User: The target is a DNA-binding MarR family transcriptional regulator from Microbacterium, possibly just one domain: MVTPVARDKELSKALFGSSHMHAVIVAISDIDSDDFSAPQIMELTGLAASSVHTLITRLLRAGLIAKSGGLPGERTILYRREETNALEALARLGVRVAT

The starting antibody Fv is: VH: QVQLQQSGADLVRPGASVKLSCTASGFSLYYRALHWVKQRPEQGLEWIGRIFPVLGQTKYAPKFQDKATLTADTSSNTAYLQLSSLTSEDTAVYYCGRRNSPESWGQGTTLTVSS VL: DIVMTQSQKLMSTSVGDRVSITCKASQIIDVNVAWYQQKPGQSPKPLIYLASRRHTGVPDRFTGSGSGTDFTLTINNVQSDDLADYFCLQYLQSPSTFGAGTKLELK

Backbone model:
């Protein structure tokens, strides 16, 4: 039987070209605050920093997230959601709806 | 209305196992990371781990790797913390919660391990 | 593991005062710190995330500051309702770790 993890990676690869993009999107949806950081995504997904930053860059390019106007002098880059409804829809990909 | 309801207080003997529950209403646990925290009397908080059902992932603090098992039953919207080989060091209050959501923490379950 | 040190275990204050609670990380964690409030018999309540950002519904008399290793939670115009235990938490590196807590009480 295909595990939920394996099914998710296959779906993510098919739709986004990366087996990890869906996990990043799900993690962004889970963070219940206006701003978020790459370390929060790393903690939630278990992904390496290079993978998270690469996938964040693609989300920035797609316009789904943007860099947030953080406090001057802060080293951690903060992000905010630009298309919250689109991100939530993408986070729910692969869920079967009971009939 | 978002709520996490935890199982009631439990009294158990050393060497036994126990399974504590945390049931969500107002949101689906499937899409959310759920964290578990231990608090002993007159001590601080210790992060046990988290479960993230949609990703099929669990993560444990090394101290709890051989003590705790996190599971979730999405059909009942309930998460479980199983603690094994209980000792007096396991006597504590256990909380489940979503880390960055002030309204999404359970009320706590008091576990007492006593001979 | 990253150790979070709250050097003050107990702080005595008066209503209307300004209180600063400190937390020091054993290594650089940038702004990856949260602050929690816990009143007797209650679950922990998150107040601050990303070192300085307040959660919705948290009064603006609570302010967080710091970056790197040194972090401060400041409570301006302390109210009796603010008397609680306060914990910092780092979430940059697994395992996430809490400080030992600072109890705020009336003189």
């Amino acid at each position: 039987m295909v595990t939920p993890v394996a099914r998710d990676k296959e779906l993510s690869k098919a739709l986004f070209g990366s087996s990890h993009m869906h996990a990043v999107i799900v993690a962004i949806s889970d963070i219940d605050s206006d701003d978020f950081s790459a370390p929060q995504i790393m903690e939630l997904t278990g992904l390496a920093a290079s993978s998270v930053h690469t996938l964040i860059t693609r989300l920035l390019r797609a316009g789904l997230i943007a860099k947030s106007g953080g406090l001057p002098g802060e080293r951690t880059i903060l992000y905010r959601r630009e298309e919250t409804n689109a991100l939530e829809a993408l986070a729910r990909l692969g869920v079967r709806v009971a009939t | 209305q978002v709520q996490l309801q935890q199982s009631g207080a439990d009294l158990v003997r050393p060497g036994a196992s126990v399974k504590l529950s945390c049931t969500a209403s107002g949101f689906s646990l499937y899409y959310r990371a759920l964290h578990w925290v231990k608090q002993r009397p007159e001590q601080g908080l210790e992060w046990i781990g988290r479960i993230f059902p949609v990703l099929g992932q669990t993560k444990y603090a090394p101290k709890f790797q051989d003590k705790a098992t996190l599971t979730a039953d999405t059909s009942s919207n309930t998460a479980y913390l199983q603690l094994s080989s209980l000792t007096s060091e396991d006597t504590a209050v256990y909380y489940c919660g979503r880390r960055n959501s002030p309204e999404s923490w359970g009320q706590g379950t008091t576990l007492t391990v006593s001979s | 593991d990253i150790v979070m040190t709250q050097s003050q275990k107990l702080m005595s204050t008066s209503v209307g005062d300004r209180v600063s609670i400190t937390c020091k990380a054993s290594q650089i964690i940038d702004v990856n710190v949260a602050w929690y409030q816990q009143k007797p018999g209650q679950s922990p309540k998150p107040l601050i995330y990303l070192a300085s950002r307040r959660h919705t519904g948290v009064p603006d008399r609570f302010t967080g500051s710091g970056s790197g290793t040194d972090f401060t939670l400041t409570i301006n115009n302390v109210q009796s309702d603010d008397l609680a235990d306060y914990f910092c938490l780092q979430y940059l590196q697994s395992p996430s770790t809490f400080g030992a807590g600072t109890k705020l009480e009336l003189k």

Where does it sit?

Expert: It covers an acidic stretch of the target around Asp30, Asp32 and Asp35, a helix bearing Glu43 and Leu44, and nonpolar spots at Val26 and Val95. H: and L: mark the antibody's heavy and light chains, each numbered sequentially, and unprefixed residues are the target's. All structures and binding effects here are computed, not measured, however believable they look.

User: What does H:N100H/L:V31I do?

Expert: H:Asn100, in CDR-H3, grazes Ile31, Asp32 and Gln40, while L:Val31, in CDR-L1, rests against Thr76. The result is a predicted gain, and this becomes the parent. The histidine remains peripheral, the isoleucine still meets Thr76, and L:Asn32 loses its hold on Ser37 and Pro39. These contacts don't explain the gain.

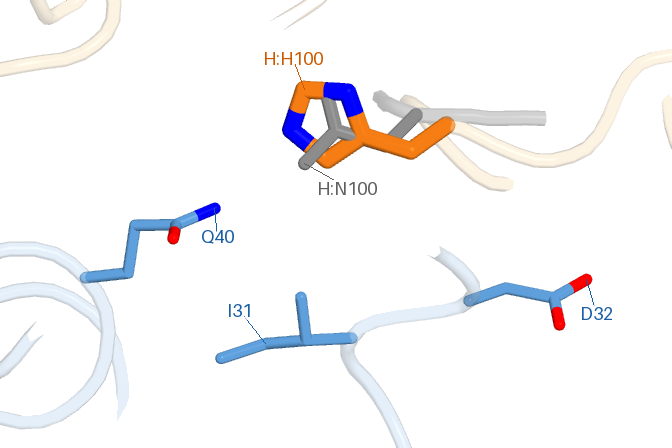
H:N100H beside Ile31, Asp32 and Gln40, with the old side chain gray, the new one orange and target residues blue. Here and below, any dashes link polar atoms that lie close in one sampled model; the text goes by what most predictions agree on, which may be fewer bonds.

User: And H:P53L/H:T58I?

Expert: Both are CDR-H2 positions without a steady target contact. The design ranks better and becomes the parent. Neither new residue engages the target, but nearby H:Leu55 settles against Val26, while H:Arg98 releases Asp30. An indirect effect on loop shape is possible, from either substitution.

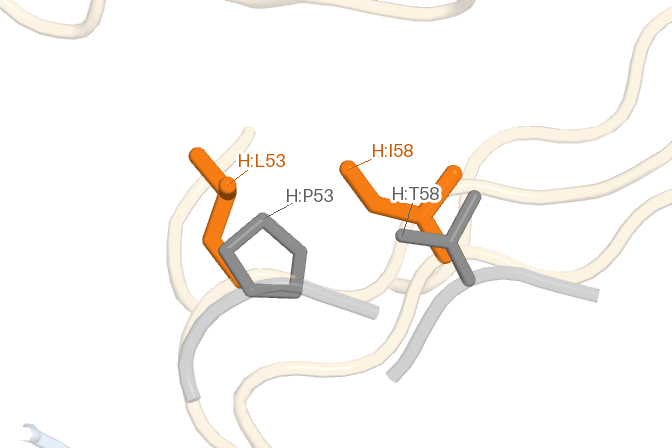
H:P53L/H:T58I, with no target residue near enough to draw.

User: What about H:Y31S/L:D30G?

Expert: H:Tyr31, in CDR-H1, lies against Arg92 and Val95, and L:Asp30 hydrogen-bonds to Thr76. This design underperforms in silico, so the parent stays. Serine only skims Val26 and Asp30, and glycine has no steady contact. Losing either the ring's packing or the hydrogen bond could be responsible.

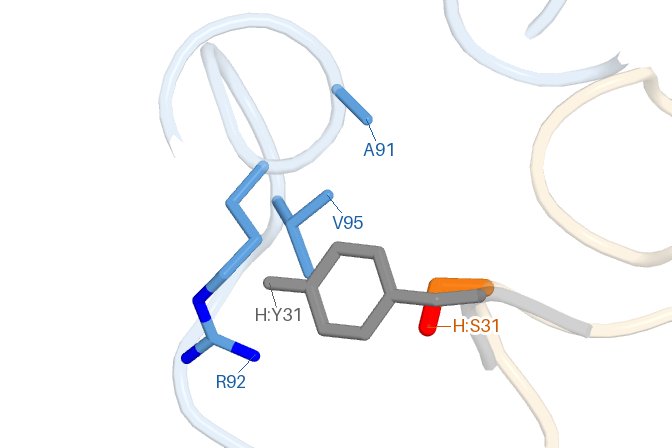
H:Y31S with Ala91, Arg92 and Val95.

User: How does H:R50H/L:R53H fare?

Expert: H:Arg50 bonds to Glu43's carboxylate and backbone and leans on Leu44. L:Arg53 forms salt bridges with Asp35 and Glu74 and a hydrogen bond to the Gly69 backbone. The predicted loss is large, and the pair is dropped. H:His50 hardly reaches Glu43, and L:His53 keeps just a hydrogen bond to Asp35. Shorter and mostly uncharged, histidine probably cannot replace arginine against this acidic surface.

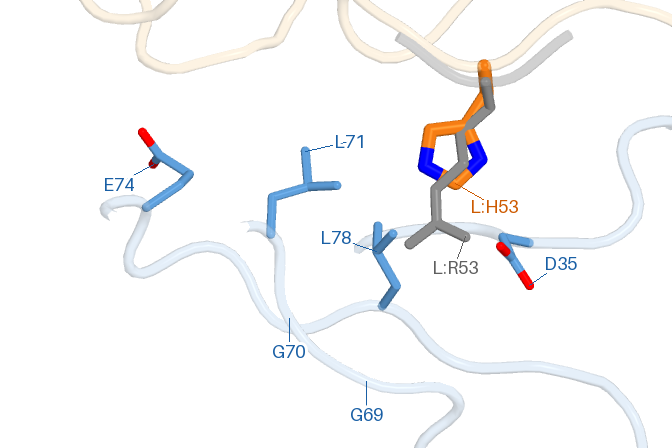
L:R53H amid Asp35, Gly69, Leu71 and Glu74.

User: What happens with H:Y31Q/H:R98N/L:S52V?

Expert: Besides H:Tyr31's packing on Arg92 and Val95, this involves H:Arg98's salt bridge to Asp32 and L:Ser52's light touch on Leu71 and Glu74. The calculation disfavors it. Glutamine keeps the packing and bonds to the Ala91 backbone, and valine meets Leu71. However, H:Asn98 has no steady partner, and H:Glu103 ends up near the like-charged Asp32. Poorer charge matching is a plausible cause, though it is not isolated.

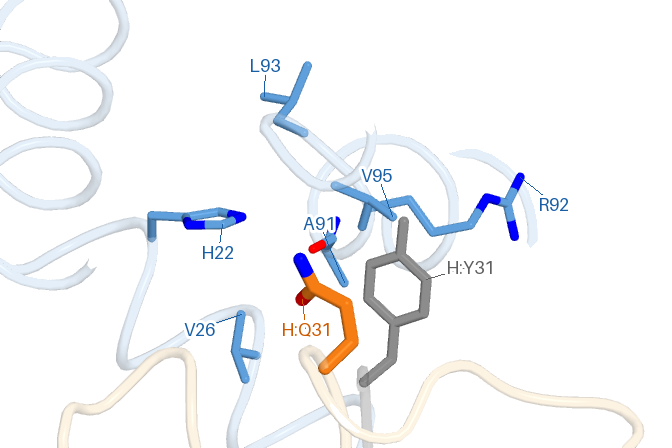
H:Y31Q near Ala91, Arg92 and Val95.

User: And H:Y31L/L:S52N?

Expert: The same H:Tyr31 and L:Ser52 contacts are involved. The ranking is essentially unchanged, and the parent stays. Leucine still covers Arg92 and Val95, asparagine makes no steady contact, and H:Arg32 loses a salt bridge to Glu88. Nonpolar bulk seems sufficient at H:31, even without a ring.

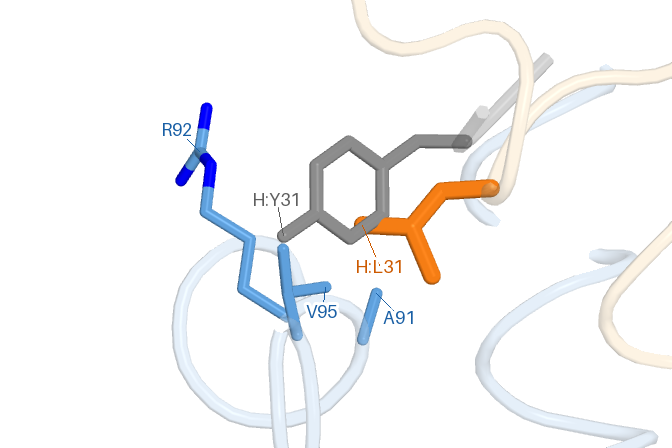
H:Y31L with Ala91, Arg92 and Val95.

User: What does H:A33S/H:L34M/L:S96Y do?

Expert: H:Ala33 hydrogen-bonds to Asp30 through its backbone, while H:Leu34 and L:Ser96 have no steady target contact. The modelled interface improves, making this the parent. H:Ser33 keeps the backbone bond and adds its hydroxyl, and L:Tyr96, in CDR-L3, packs against Glu43 and hydrogen-bonds to it. H:Met34 stays off the target. Elsewhere, H:Lys59 pairs with Glu43 and H:Arg98 regains Asp30. Better bonding around these carboxylates probably helps, though no single substitution can take the credit.

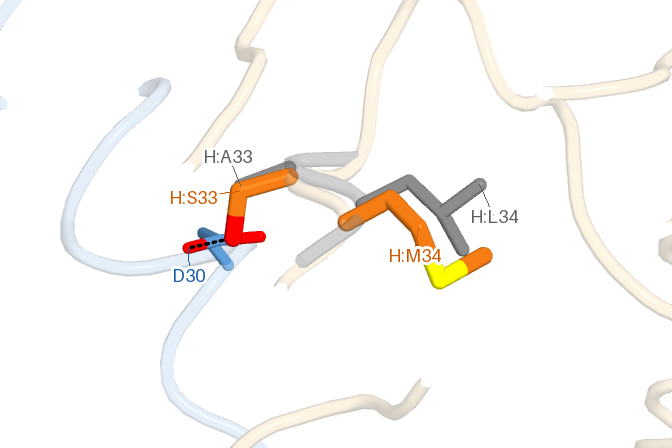
H:A33S/H:L34M beside Asp30.

User: What about H:Y30W/H:Y31N?

Expert: Both tyrosines touch Val95, and H:Tyr31 also covers Arg92. The design ranks worse and is set aside. Tryptophan spreads over Pro4, Val95 and Ala98, but asparagine trades the packing for a bond to the Ala91 backbone. The H:Leu55 contact with Val26 and the H:Lys59 salt bridge also go. As with serine, a small polar residue at H:31 may leave too much uncovered.

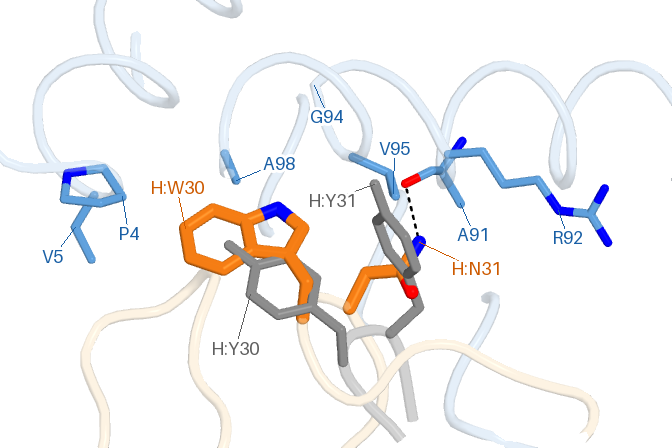
H:Y30W/H:Y31N near Pro4, Ala91, Arg92, Val95 and Ala98.

User: How about H:Q57S/H:R99G/L:V33L?

Expert: H:Gln57 bonds to the Leu44 backbone, H:Arg99 pairs with Glu43, and L:Val33 has no steady contact. The design ranks level with the parent, which stays. Both bonds disappear, the leucine stays off the target, and H:Arg32 shifts from Ser29 and Glu88 onto Asp30. That shift may compensate, or Glu43 may already have enough partners.

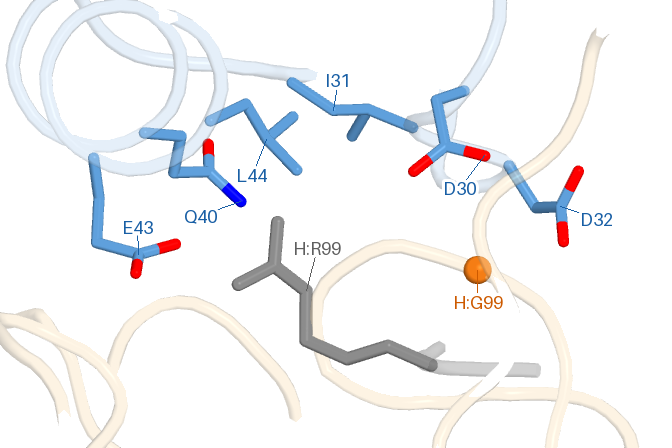
H:R99G with Asp30, Asp32, Gln40 and Glu43.

User: And H:Q57S/H:S101I/L:S94A?

Expert: Along with H:Gln57's bond to Leu44, this involves H:Ser101, resting on Asp32, and L:Ser94, brushing Glu43. There is no clear predicted change, so nothing carries forward. H:Ser57 loses the bond, isoleucine grazes Gln40, and alanine still brushes Glu43. H:Arg99 finds the backbone of Ser29 and Asp30 as H:Arg32 and H:Arg98 let go, suggesting that these arginines can cover for one another.

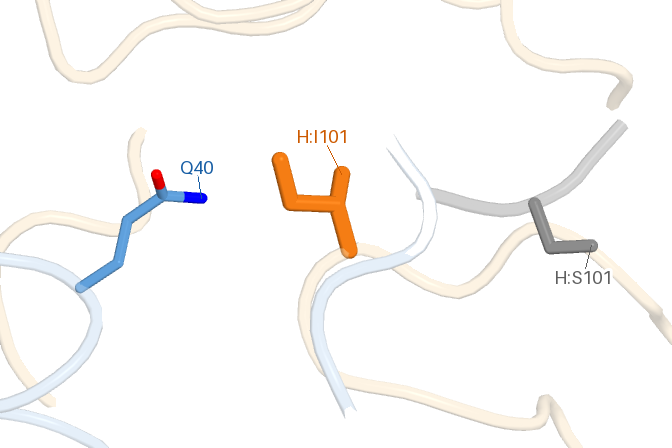
H:S101I near Gln40, with the old binder laid onto the new pose.

User: What happens with H:S33W/L:T56R?

Expert: H:Ser33 holds Asp30 through backbone and hydroxyl, and L:Thr56 just reaches Asp34. The design ranks far worse and is dropped. The prediction cannot place the antibody reliably, so there are no new contacts to trust. Tryptophan may be too bulky beside Asp30, though the arginine could contribute.

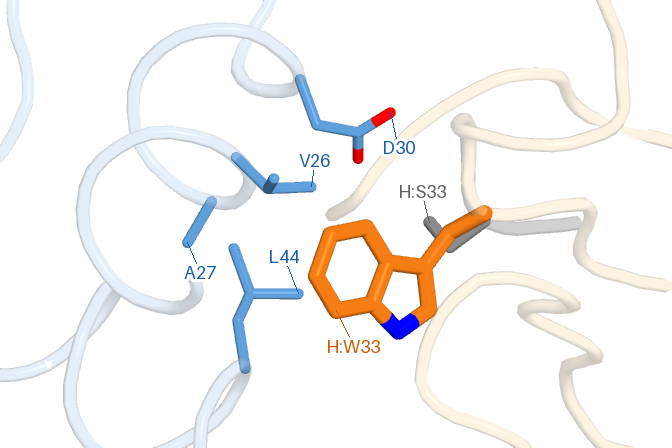
H:S33W with Val26, Ala27, Asp30 and Leu44.

User: What does H:R99G/L:N32S do?

Expert: H:Arg99 pairs with Glu43, and L:Asn32 skims Ser37 and Pro39. The calculation has no real preference, and the parent remains. Glycine only grazes Asp30, serine grazes Pro39, and H:Arg32 again moves onto Asp30. The H:Arg99 salt bridge looks dispensable in this setting.

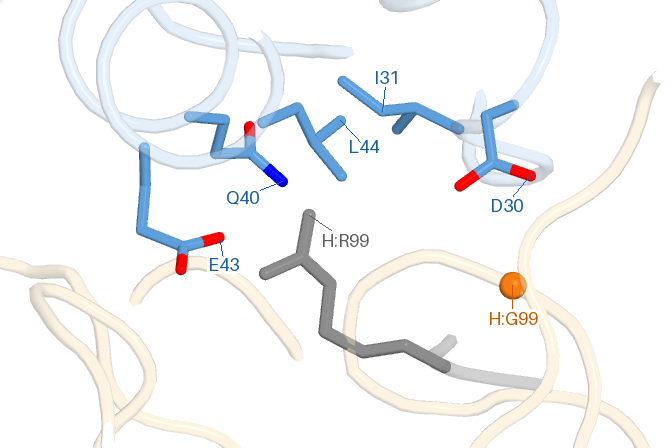
H:R99G near Asp30, Gln40, Glu43 and Leu44.

User: What about H:Q57S/H:S101V?

Expert: The old residues meet the Leu44 backbone and Asp32, respectively. In silico this performs much like the parent, which is kept. Serine has no steady contact and valine hardly meets Asp32, while H:Leu55 reaches Thr45 and H:Arg99 again takes up the Ser29 and Asp30 backbone. Neither original contact seems essential.

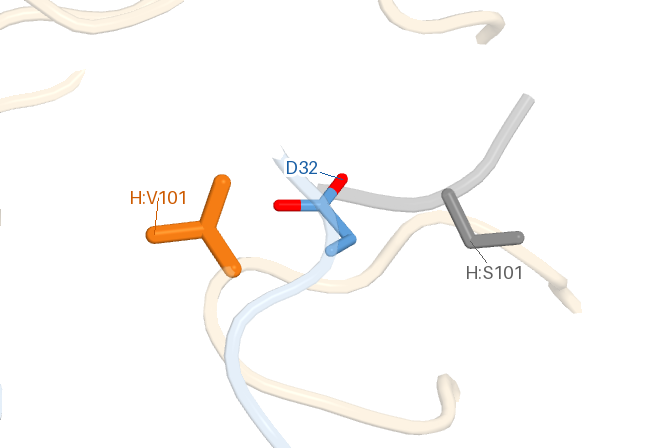
H:S101V beside Asp32, with the old binder laid onto the new pose.

User: And H:Y31F/H:S101V?

Expert: H:Tyr31 covers Arg92 and Val95, and H:Ser101 touches Asp32. The ranking holds about steady, leaving the parent in place. Phenylalanine keeps the packing on Arg92, though not Val95, and valine has no steady contact. As with leucine, the tyrosine hydroxyl appears unnecessary.

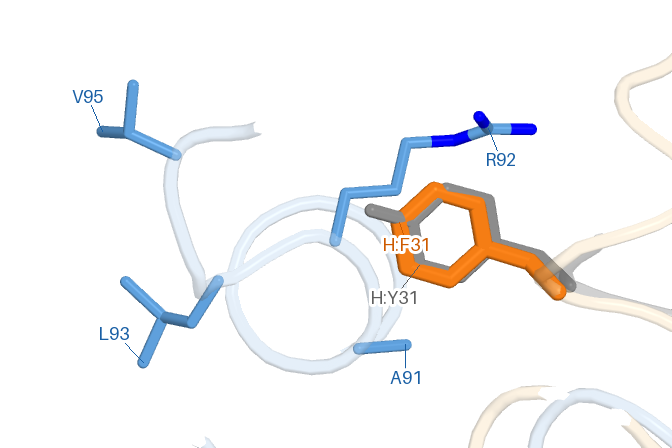
H:Y31F with Ala91, Arg92, Leu93 and Val95.

User: How does H:S33R/L:S94G fare?

Expert: H:Ser33 hydrogen-bonds to Asp30, and L:Ser94 lightly touches Glu43. The modelled interface deteriorates sharply, so the parent stands. Arginine keeps the backbone bond, forms a salt bridge with Asp30 and presses on Leu44, while glycine still skims Glu43. However, H:Arg50 loses Leu44 and H:Arg98 loses Asp30. Together with the tryptophan result, this suggests crowding at H:33 despite the matching charge, although neither substitution appears alone.

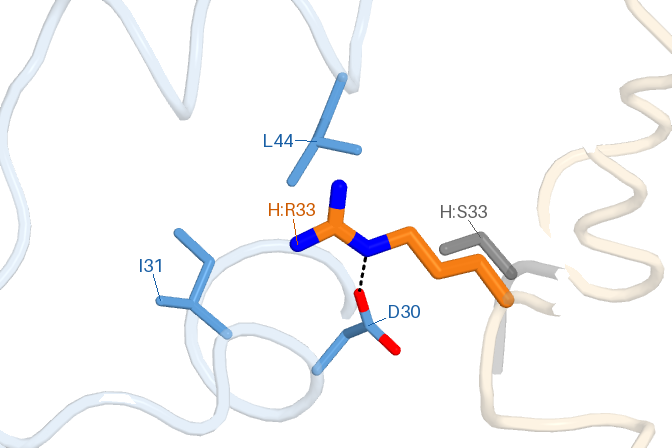
H:S33R with Asp30, Ile31 and Leu44.

User: Which design is best overall?

Expert: The one carrying H:A33S/H:L34M/H:P53L/H:T58I/H:N100H/L:V31I/L:S96Y. It ranks far better than the start, and its interface is predicted with confidence.

Its sequence is: VH: QVQLQQSGADLVRPGASVKLSCTASGFSLYYRSMHWVKQRPEQGLEWIGRIFLVLGQIKYAPKFQDKATLTADTSSNTAYLQLSSLTSEDTAVYYCGRRHSPESWGQGTTLTVSS VL: DIVMTQSQKLMSTSVGDRVSITCKASQIIDINVAWYQQKPGQSPKPLIYLASRRHTGVPDRFTGSGSGTDFTLTINNVQSDDLADYFCLQYLQSPYTFGAGTKLELK

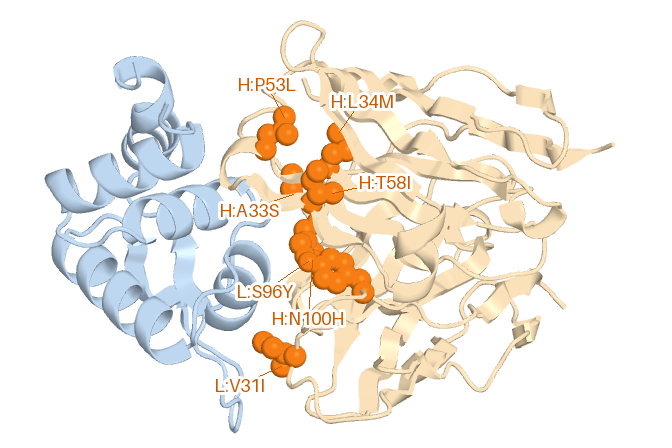
The whole final complex, with the target pale blue, the binder pale orange and side chains that differ from the start as orange spheres.

User: So what does this target want from a binder?

Expert: The predictions favor positive charges and hydrogen-bond donors facing its carboxylates. H:Ser33 and H:Arg98 meet Asp30, with the arginine also reaching Asp32. H:Arg50, H:Lys59 and L:Tyr96 surround Glu43, and L:Arg53 pairs with Asp35.

They also favor a sizeable nonpolar side chain at H:31, such as tyrosine, phenylalanine or leucine, over the Arg92 and Val95 patch. H:Phe52, H:Val54 and H:Leu55 cover Val26, and L:Leu50 covers Phe36 and Leu78, though these positions are never varied. H:57, H:99 and H:101 tolerate the replacements tried, without predicted gain.

Judging from combined substitutions, the things to avoid are bulk at H:33, polar replacements at H:31, and giving up the arginines at H:50 and L:53 together, or probably the one at H:98.